Side-chain chemistry at an antibody interface with a YlxR domain-containing protein

The site considered here, on a YlxR domain-containing protein, poses a problem of desolvation. Its helices, strands and loops mix acidic and basic side chains with small nonpolar patches, and a binder that covers them must compensate for the water it strips from each charge. The binder is an antibody Fv. All structures and binding outcomes described here are computed, and none has been measured.

Target sequence: MKKKKKVPERKCVITNEMKPKKDLIRIVRNKEGEVFVDETGKKNGRGAYLSKDKSVIEQARKTGILNKTLNAEISPTIYDELEALVEGD

Starting design: VH: EVQLVESGGGLVQPGGSLRLSCAASGYVFEYYNIHWVRQAPGKGLEWVARVDPLRGKTSYNQKFKGRFTLSVDNSKNTAYLQMNSLRAEDTAVYYCARGWLDWWGQGTLVTVSS VL: DIQMTQSPSSLSASVGDRVTITCRSSQSIITKEGRNRLHWYQQKPGKAPKLLIYTASRLQSGVPSRFSGSGSGTDFTLTISSLQPEDFATYFCSQNYKGLVTFGQGTKVEIK

Predicted complex (target, then binder):
């Protein structure tokens, strides 16, 4: 049996579970203080990760954990974008 | 359920002082900024100031020239607006609001009159 | 200081009318990421303002779809497609570009 290559993991700030990065969405705050969804994983700034899960995104909106994690006031537009990414097909 | 309750309004003479309170519940207080916004009778909305409860950072509308001071008590989930050297033009309903101004209290009336 | 100018200051309309209110900022309030820092509020007498539209065009949860927002940069519009009895109120725009907040002077929508 061939072993699969290890995939980098990150912690979801809502569930505190480690997951492969491909199963997470990165949200980043740049040095100008603007917060945006980073689909590339390459944008500069402080980052936080959320599971690609509608209930996790709803919980992040309710609790405001991203405000703490990113040291910024998170625009409601960010949560709209996150929800769109998990509602996809 | 998010709730913001203002208190501390009342009648005060010109030159006097009042401290307004904004008691918050239903969310993690330190995670959201608190704003104060006022509205003179029959007039529009005027932003007064904002405080970040986690870091203690404040920002003010410079119109108030240091007469107003925001503070927080995180153990009580409460923000305070200390208003000094009050003038007749400071007569207004004072609202506190959270975050992106998406949750507002019902306001407390401050009347500055002799 | 970013000044927000609304037009008109007041208007009279009938139930069912289409109503438009404009808001102009004294400088651009769009971020480098393309987000307009412009928001619309409704206020009824004796009540706190209620958020209707955020980021120029996004409808707040629970707000009827007859409300819509448009515009970018400096010029913004709130539209009520078919005015209802509960929509007679005062409407404010606001901006929060780069951390400071200012409001337009308000637009009172009255029954004709």

Binder residues are marked HC (heavy chain) or LC (light chain) and numbered sequentially along each chain; unmarked residues belong to the target. Each candidate is made from, and compared with, the incumbent, the best design so far.

In the starting model, CDR-H1 lies along the largely helical stretch from Arg61 to Lys68 and reaches Glu73, while CDR-H3 covers Glu73 to Pro76. The light chain spans the strand bearing Glu34 and the helix bearing Thr77, Asp80 and Glu81.

(1) When it comes to LC Arg35 to His with LC Thr55 to Leu, predicted binding gets worse. In the incumbent, LC Arg35 of CDR-L1 rests against Thr77 and forms a salt bridge with Glu81, while LC Thr55 of CDR-L2 hydrogen-bonds to Thr77. Histidine is shorter and mostly neutral, and leucine has no hydroxyl, so polar pairing with this helix probably suffers. The candidate has no reliable pose in which to check this, and the starting design stays.

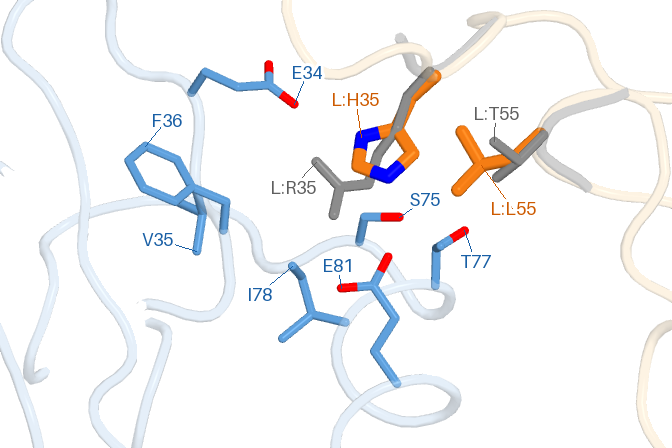
LC Arg35 to His and LC Thr55 to Leu are overlaid on the earlier pose near target Thr77 and Glu81, with old side chains gray, new ones orange and target residues blue. In every panel, a dashed line is a polar contact in that particular model; the description keeps to bonds found in a majority of the models.

(2) Against the incumbent, the candidate combining HC Tyr31 to Phe, HC Asn33 to Asp and LC Tyr54 to Lys loses on predicted affinity. Originally, HC Tyr31 lies against Gly64, Ile65 and Lys68, HC Asn33 hydrogen-bonds to Glu73, and the framework residue LC Tyr54 touches Pro76 and hydrogen-bonds to Asp80. The new contacts are uncertain. An aspartate beside Glu73 could be repelled, but its effect cannot be separated from the other mutations.

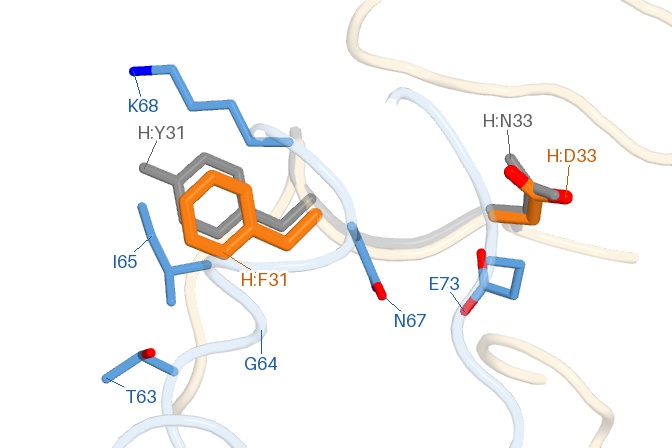
HC Tyr31 to Phe and HC Asn33 to Asp are overlaid on the earlier pose beside target Gly64, Ile65, Lys68 and Glu73.

(3) In comparison to the incumbent, the binder carrying HC Val28 to Leu, HC Tyr31 to Lys and LC Glu33 to Arg shows a loss of computed affinity. HC Val28 only grazes Thr63, whereas HC Tyr31 covers the adjoining helix and LC Glu33 lies against Glu34 and Phe36. Exchanging a broad ring for a flexible cation may remove useful packing, though without a dependable model of the complex the other mutations remain suspects.

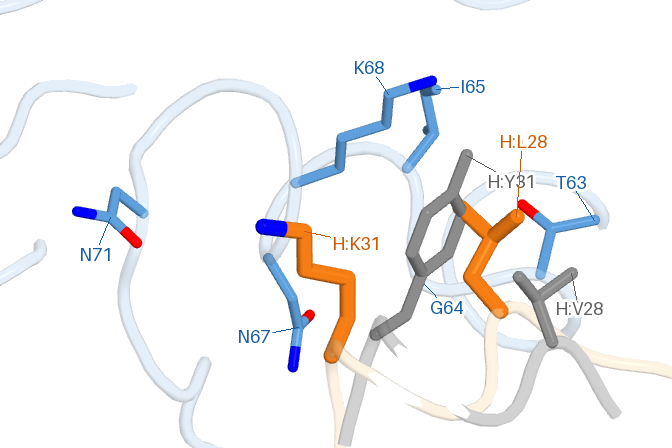
HC Tyr31 to Lys and HC Val28 to Leu are shown with target Thr63, Gly64, Ile65 and Lys68.

(4) Relative to the incumbent, HC Trp100 to Ala is predicted to disfavor complex formation. This CDR-H3 tryptophan spreads across Glu73, Ile74, Ser75 and Pro76, where a target loop enters a helix. The alanine variant cannot be placed with confidence, but the lone mutation ties the loss to this position. A methyl group presumably cannot replace the surface of an indole.

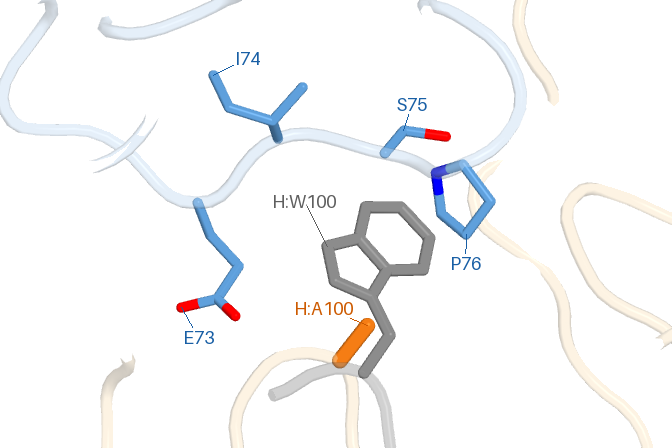
HC Trp100 to Ala is shown with target Glu73, Ile74, Ser75 and Pro76.

(5) With HC Leu54 to Ile, LC Thr31 to Val and LC Glu33 to Asp, modelled binding goes down. HC Leu54 of CDR-H2 makes only glancing contact with Lys68, while LC Thr31 and LC Glu33 both meet the strand at Glu34. These mutations look conservative, yet they remove a hydroxyl and shorten an acidic side chain beside a target carboxylate. Either might matter, but the candidate's geometry is too uncertain to say.

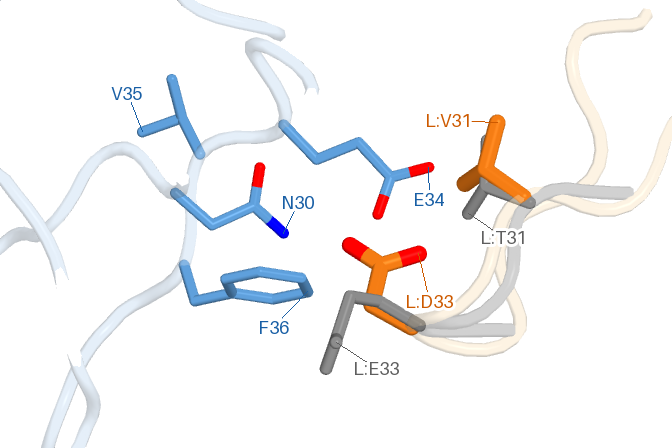
LC Glu33 to Asp and LC Thr31 to Val appear with target Asn30, Glu34, Val35 and Phe36.

(6) For the binder in complex with the target, HC Tyr32 to Glu with LC Thr31 to Lys and LC Glu33 to Leu is predicted to be an affinity-reducing change. HC Tyr32 sits against Gly64 and hydrogen-bonds to the backbone of Arg61 and Gly64. Glutamate offers neither a ring nor a hydroxyl donor, and the light-chain mutations may also disturb the contacts at Glu34. No trustworthy pose emerges to distinguish these explanations.

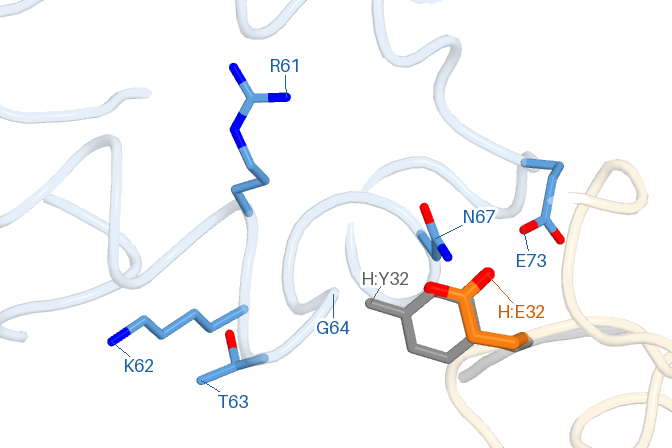
HC Tyr32 to Glu is overlaid on the earlier pose near target Arg61, Thr63 and Gly64.

(7) When it comes to HC Trp100 to Arg, LC Thr31 to Arg and LC Lys32 to Asn, computed binding gets worse. HC Trp100 and LC Thr31 adjoin Glu73 and Glu34 respectively, and LC Lys32 brushes Glu32. Arginines might seem suited to such acidic neighbours, but the model finds no convincing arrangement. As with alanine at HC position 100, losing the indole is a plausible cause.

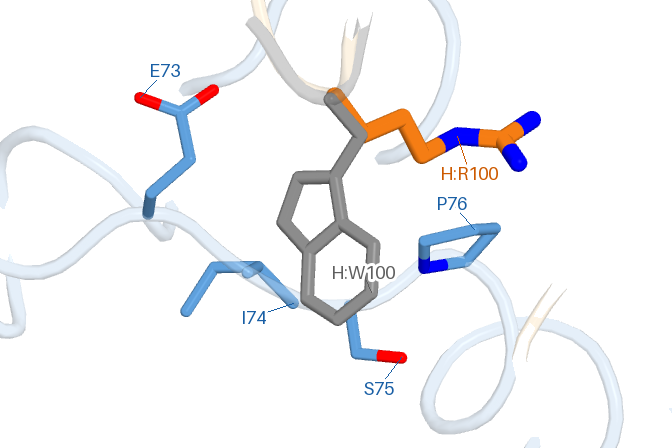
HC Trp100 to Arg is overlaid on the earlier pose along target Glu73 to Pro76.

(8) Against the incumbent, the candidate with HC Tyr31 to Trp, HC Asn33 to Asp and LC Arg58 to His loses on modelled affinity. LC Arg58 of CDR-L2 leans on Thr77 and forms a salt bridge with Asp80, which histidine is unlikely to preserve. Aspartate again risks repulsion from Glu73, and tryptophan may crowd the helix around Ile65. These remain conjectures because the binding mode is unresolved.

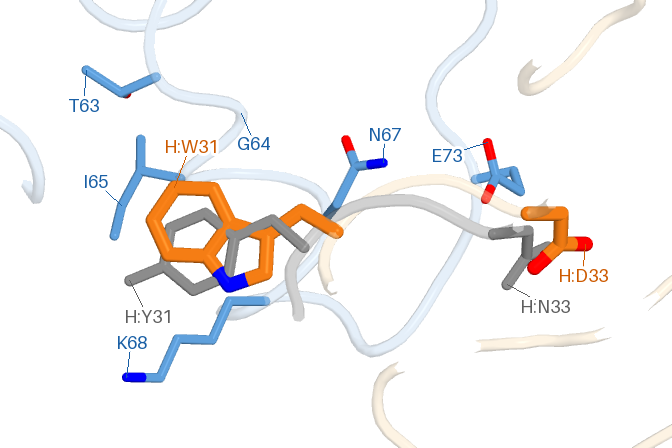
HC Tyr31 to Trp and HC Asn33 to Asp appear with target Gly64, Ile65, Lys68 and Glu73.

(9) In comparison to the incumbent, the binder carrying HC Tyr32 to Arg, LC Thr31 to Asn and LC Arg37 to Gly shows a loss of predicted affinity. The mutations remove the ring over Gly64, alter a neighbour of Glu34, and delete the side chain through which LC Arg37 forms a salt bridge with Glu34. Replacement contacts cannot be assigned reliably, and neither can blame. The starting design is still the incumbent.

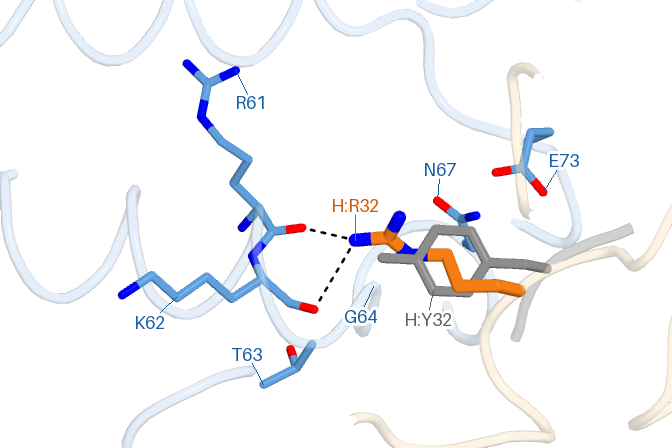
HC Tyr32 to Arg is shown with target Arg61, Thr63, Gly64 and Asn67.

(10) Relative to the incumbent, HC Asn33 to Ser is predicted to favor complex formation. Asparagine hydrogen-bonds to Glu73 through both backbone and side chain. Serine keeps only the backbone interaction in this model, while nearby HC Tyr31 gains contact with Thr63. The smaller residue may let CDR-H1 settle more comfortably, although the contacts do not fully explain the gain. The mutation is carried forward.

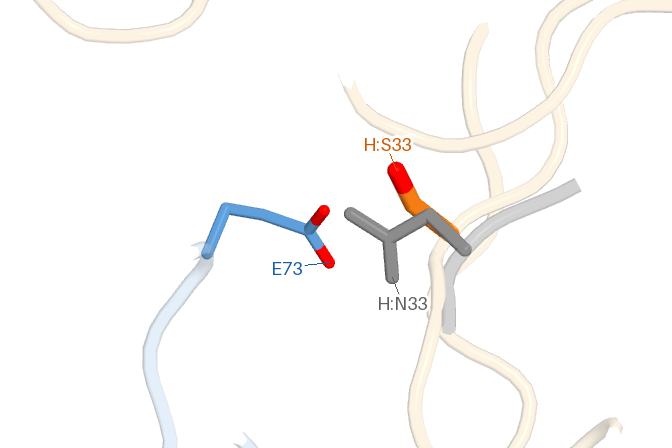
HC Asn33 to Ser is shown beside target Glu73.

(11) With HC Tyr32 to Phe and LC Tyr54 to Asn, modelled binding goes up. In the incumbent, HC Tyr32 touches Gly64 but no longer shows its backbone hydrogen bonds to the target. Phenylalanine fits against both Thr63 and Gly64, perhaps helped by shedding an unpaired hydroxyl. LC Asn54 retains the Pro76 contact and hydrogen-bonds to Thr77 instead of Asp80. Elsewhere, HC Trp100 gains a hydrogen bond to the Glu73 backbone, and LC Thr31 and the backbone of LC Glu33 now hydrogen-bond to Glu34. HC Tyr31 lets go of Thr63, and LC Arg35 of Val35 and Thr77. Both mutations are kept, and neither can be credited alone.

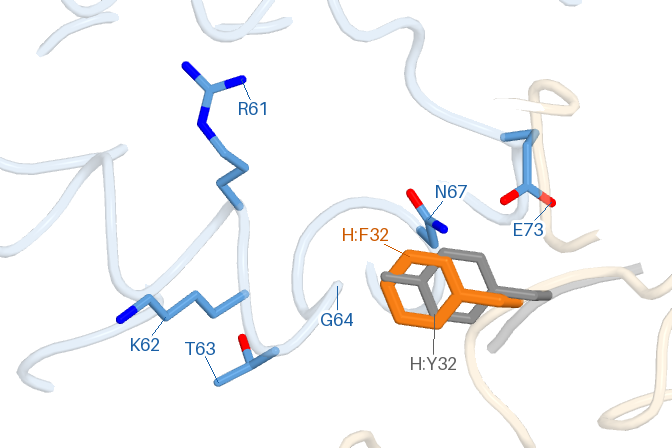
HC Tyr32 to Phe is shown with target Arg61, Thr63 and Gly64.

(12) For the bound Fv, HC Ser33 to Asp with LC Ser57 to Asn is computed to be an affinity-reducing change. In the current incumbent, HC Ser33 hydrogen-bonds to Glu73 through its side chain as well as its backbone. Aspartate preserves the backbone bond but presses a negative charge against the glutamate. LC position 57 makes no persistent target contact with either residue, so repulsion is the likelier explanation. Neither mutation is retained.

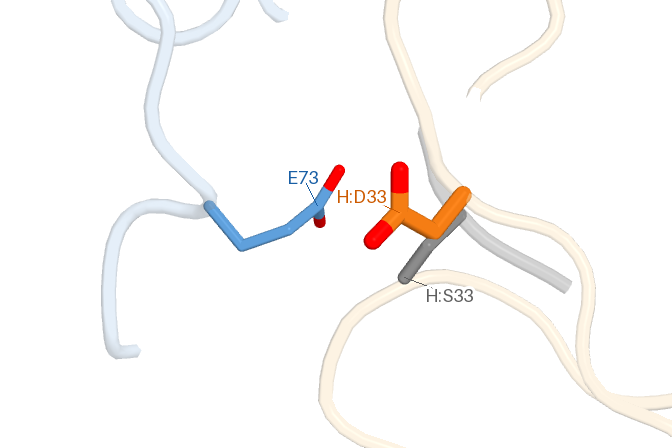
HC Ser33 to Asp is shown beside target Glu73.

(13) When it comes to HC Phe32 to Lys with HC Trp100 to Tyr, predicted binding gets much worse. Lysine gives up the packing against Thr63 and Gly64 and merely skims Arg61, Gly64, Asn67 and Glu73. Tyrosine still covers Glu73 to Pro76 but lacks tryptophan's hydrogen bond to the Glu73 backbone. LC Glu33 also comes close to the like charge of Glu34. Both mutations may contribute, and the incumbent stands.

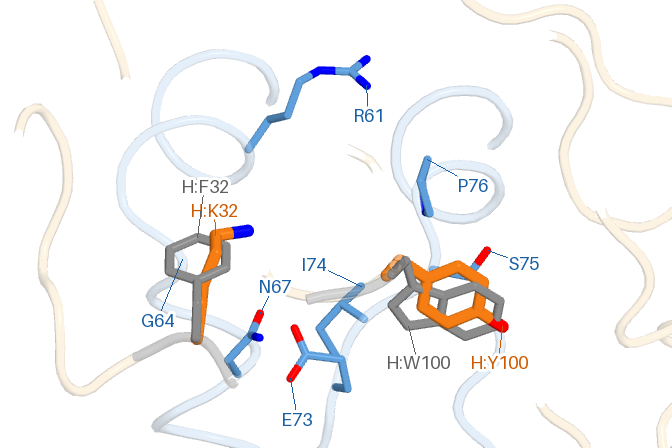
HC Trp100 to Tyr and HC Phe32 to Lys appear with target Arg61, Gly64 and Glu73 to Pro76.

(14) Against the incumbent, the candidate with HC Phe32 to Tyr and LC Thr31 to Val loses heavily on predicted affinity. The restored tyrosine hydrogen-bonds to the Arg61 backbone and still meets Gly64, but leaves Thr63. Valine touches Glu34 without threonine's hydrogen bond, and LC Glu33 loses its packing and backbone bond there too. A new salt bridge from LC Arg37 to Glu34 apparently does not compensate. A hydroxyl may thus be unwelcome at one position and useful at the other, though the pair cannot separate these effects. Both mutations are discarded.

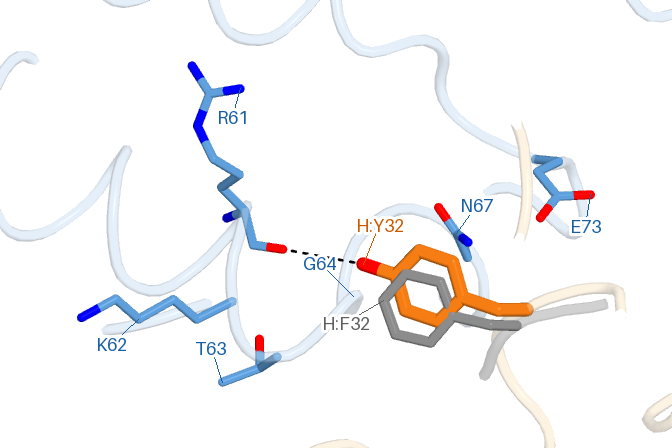
HC Phe32 to Tyr is shown with target Arg61, Thr63 and Gly64.

(15) In comparison to the incumbent, the binder carrying HC Phe32 to Leu shows a large loss of computed affinity. Leucine abandons Thr63 and Gly64 for faint contact with Asn67 and Glu73, and HC Trp100 loses its hydrogen bond to the Glu73 backbone. HC Tyr31 regains Thr63 and LC Arg58 pairs with Glu81, without making up the difference. Hydrophobicity alone seems insufficient here: a flat ring probably fits best over the backbone that glycine leaves exposed. Phenylalanine stays.

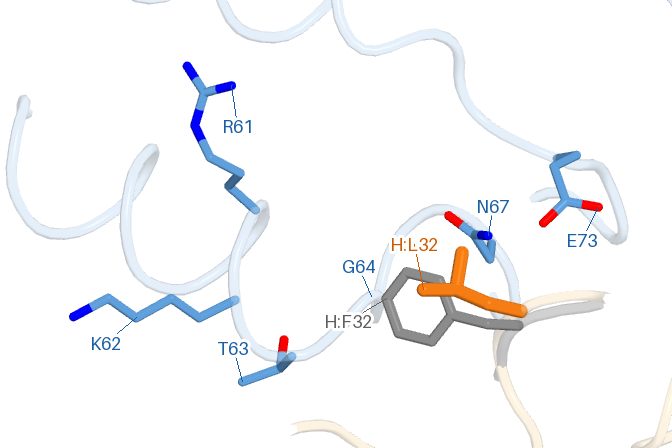
HC Phe32 to Leu is shown with target Thr63, Gly64, Asn67 and Glu73.

(16) Relative to the incumbent, HC Ser33 to Arg, HC Lys57 to Arg and LC Lys32 to Ser together are predicted to favor complex formation. HC Arg33 lies against Glu73 without serine's hydrogen bonds; its positive charge may suit that neighbour, although no salt bridge is modelled. HC position 57 in CDR-H2 has no lasting target contact before or after. LC Ser32 replaces lysine's packing and salt bridge at Glu32 with a hydrogen bond. The contacts do not readily explain the gain, and all three mutations are kept.

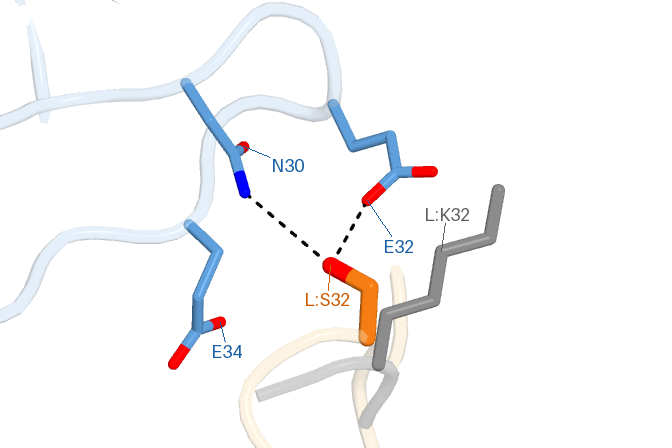
LC Lys32 to Ser is shown with target Asn30, Glu32 and Glu34.

This last candidate is the best overall, with a confidently modelled interface and predicted binding far better than at the start. It carries HC Phe32, HC Arg33, HC Arg57, LC Ser32 and LC Asn54.

Final design: VH: EVQLVESGGGLVQPGGSLRLSCAASGYVFEYFRIHWVRQAPGKGLEWVARVDPLRGRTSYNQKFKGRFTLSVDNSKNTAYLQMNSLRAEDTAVYYCARGWLDWWGQGTLVTVSS VL: DIQMTQSPSSLSASVGDRVTITCRSSQSIITSEGRNRLHWYQQKPGKAPKLLINTASRLQSGVPSRFSGSGSGTDFTLTISSLQPEDFATYFCSQNYKGLVTFGQGTKVEIK

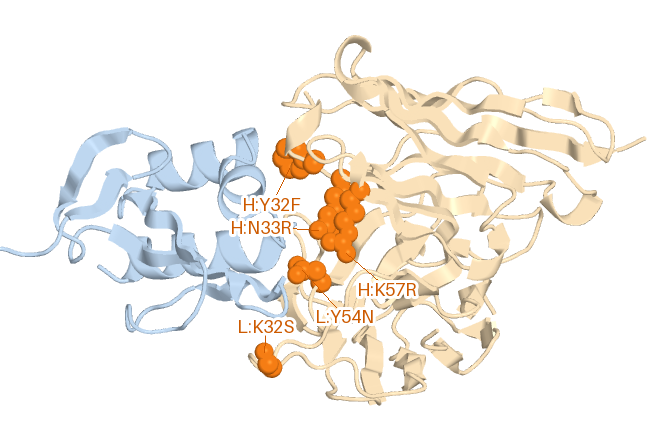
The whole final complex is shown with the target pale blue, the binder pale orange and side chains that differ from the start as orange spheres.

The predictions favor aromatic packing from the heavy chain, flanked by polar pairing from the light chain. The clearest preferences are phenylalanine at HC position 32, over Thr63 and Gly64, and tryptophan at HC position 100, covering Glu73 to Pro76 and bonding to the target backbone. HC Tyr31 extends this surface to Ile65 and Lys68, and HC Arg55 hydrogen-bonds to Asn71. Facing Glu73, HC position 33 does well with serine or, alongside other mutations, arginine.

Light-chain preferences are less certain, since they rest on combined mutations. The favored design places small hydroxyl residues, LC Thr31 and LC Ser32, at Glu34 and Glu32, with LC Glu33 against Phe36 and paired with Lys43. LC Asn54 and LC Thr55 hydrogen-bond to Thr77, while LC Arg35 and LC Arg58 balance Glu81 and Asp80. The predictions argue against removing these polar partners, placing aspartate beside Glu73, or exchanging the central rings for small, aliphatic or charged side chains.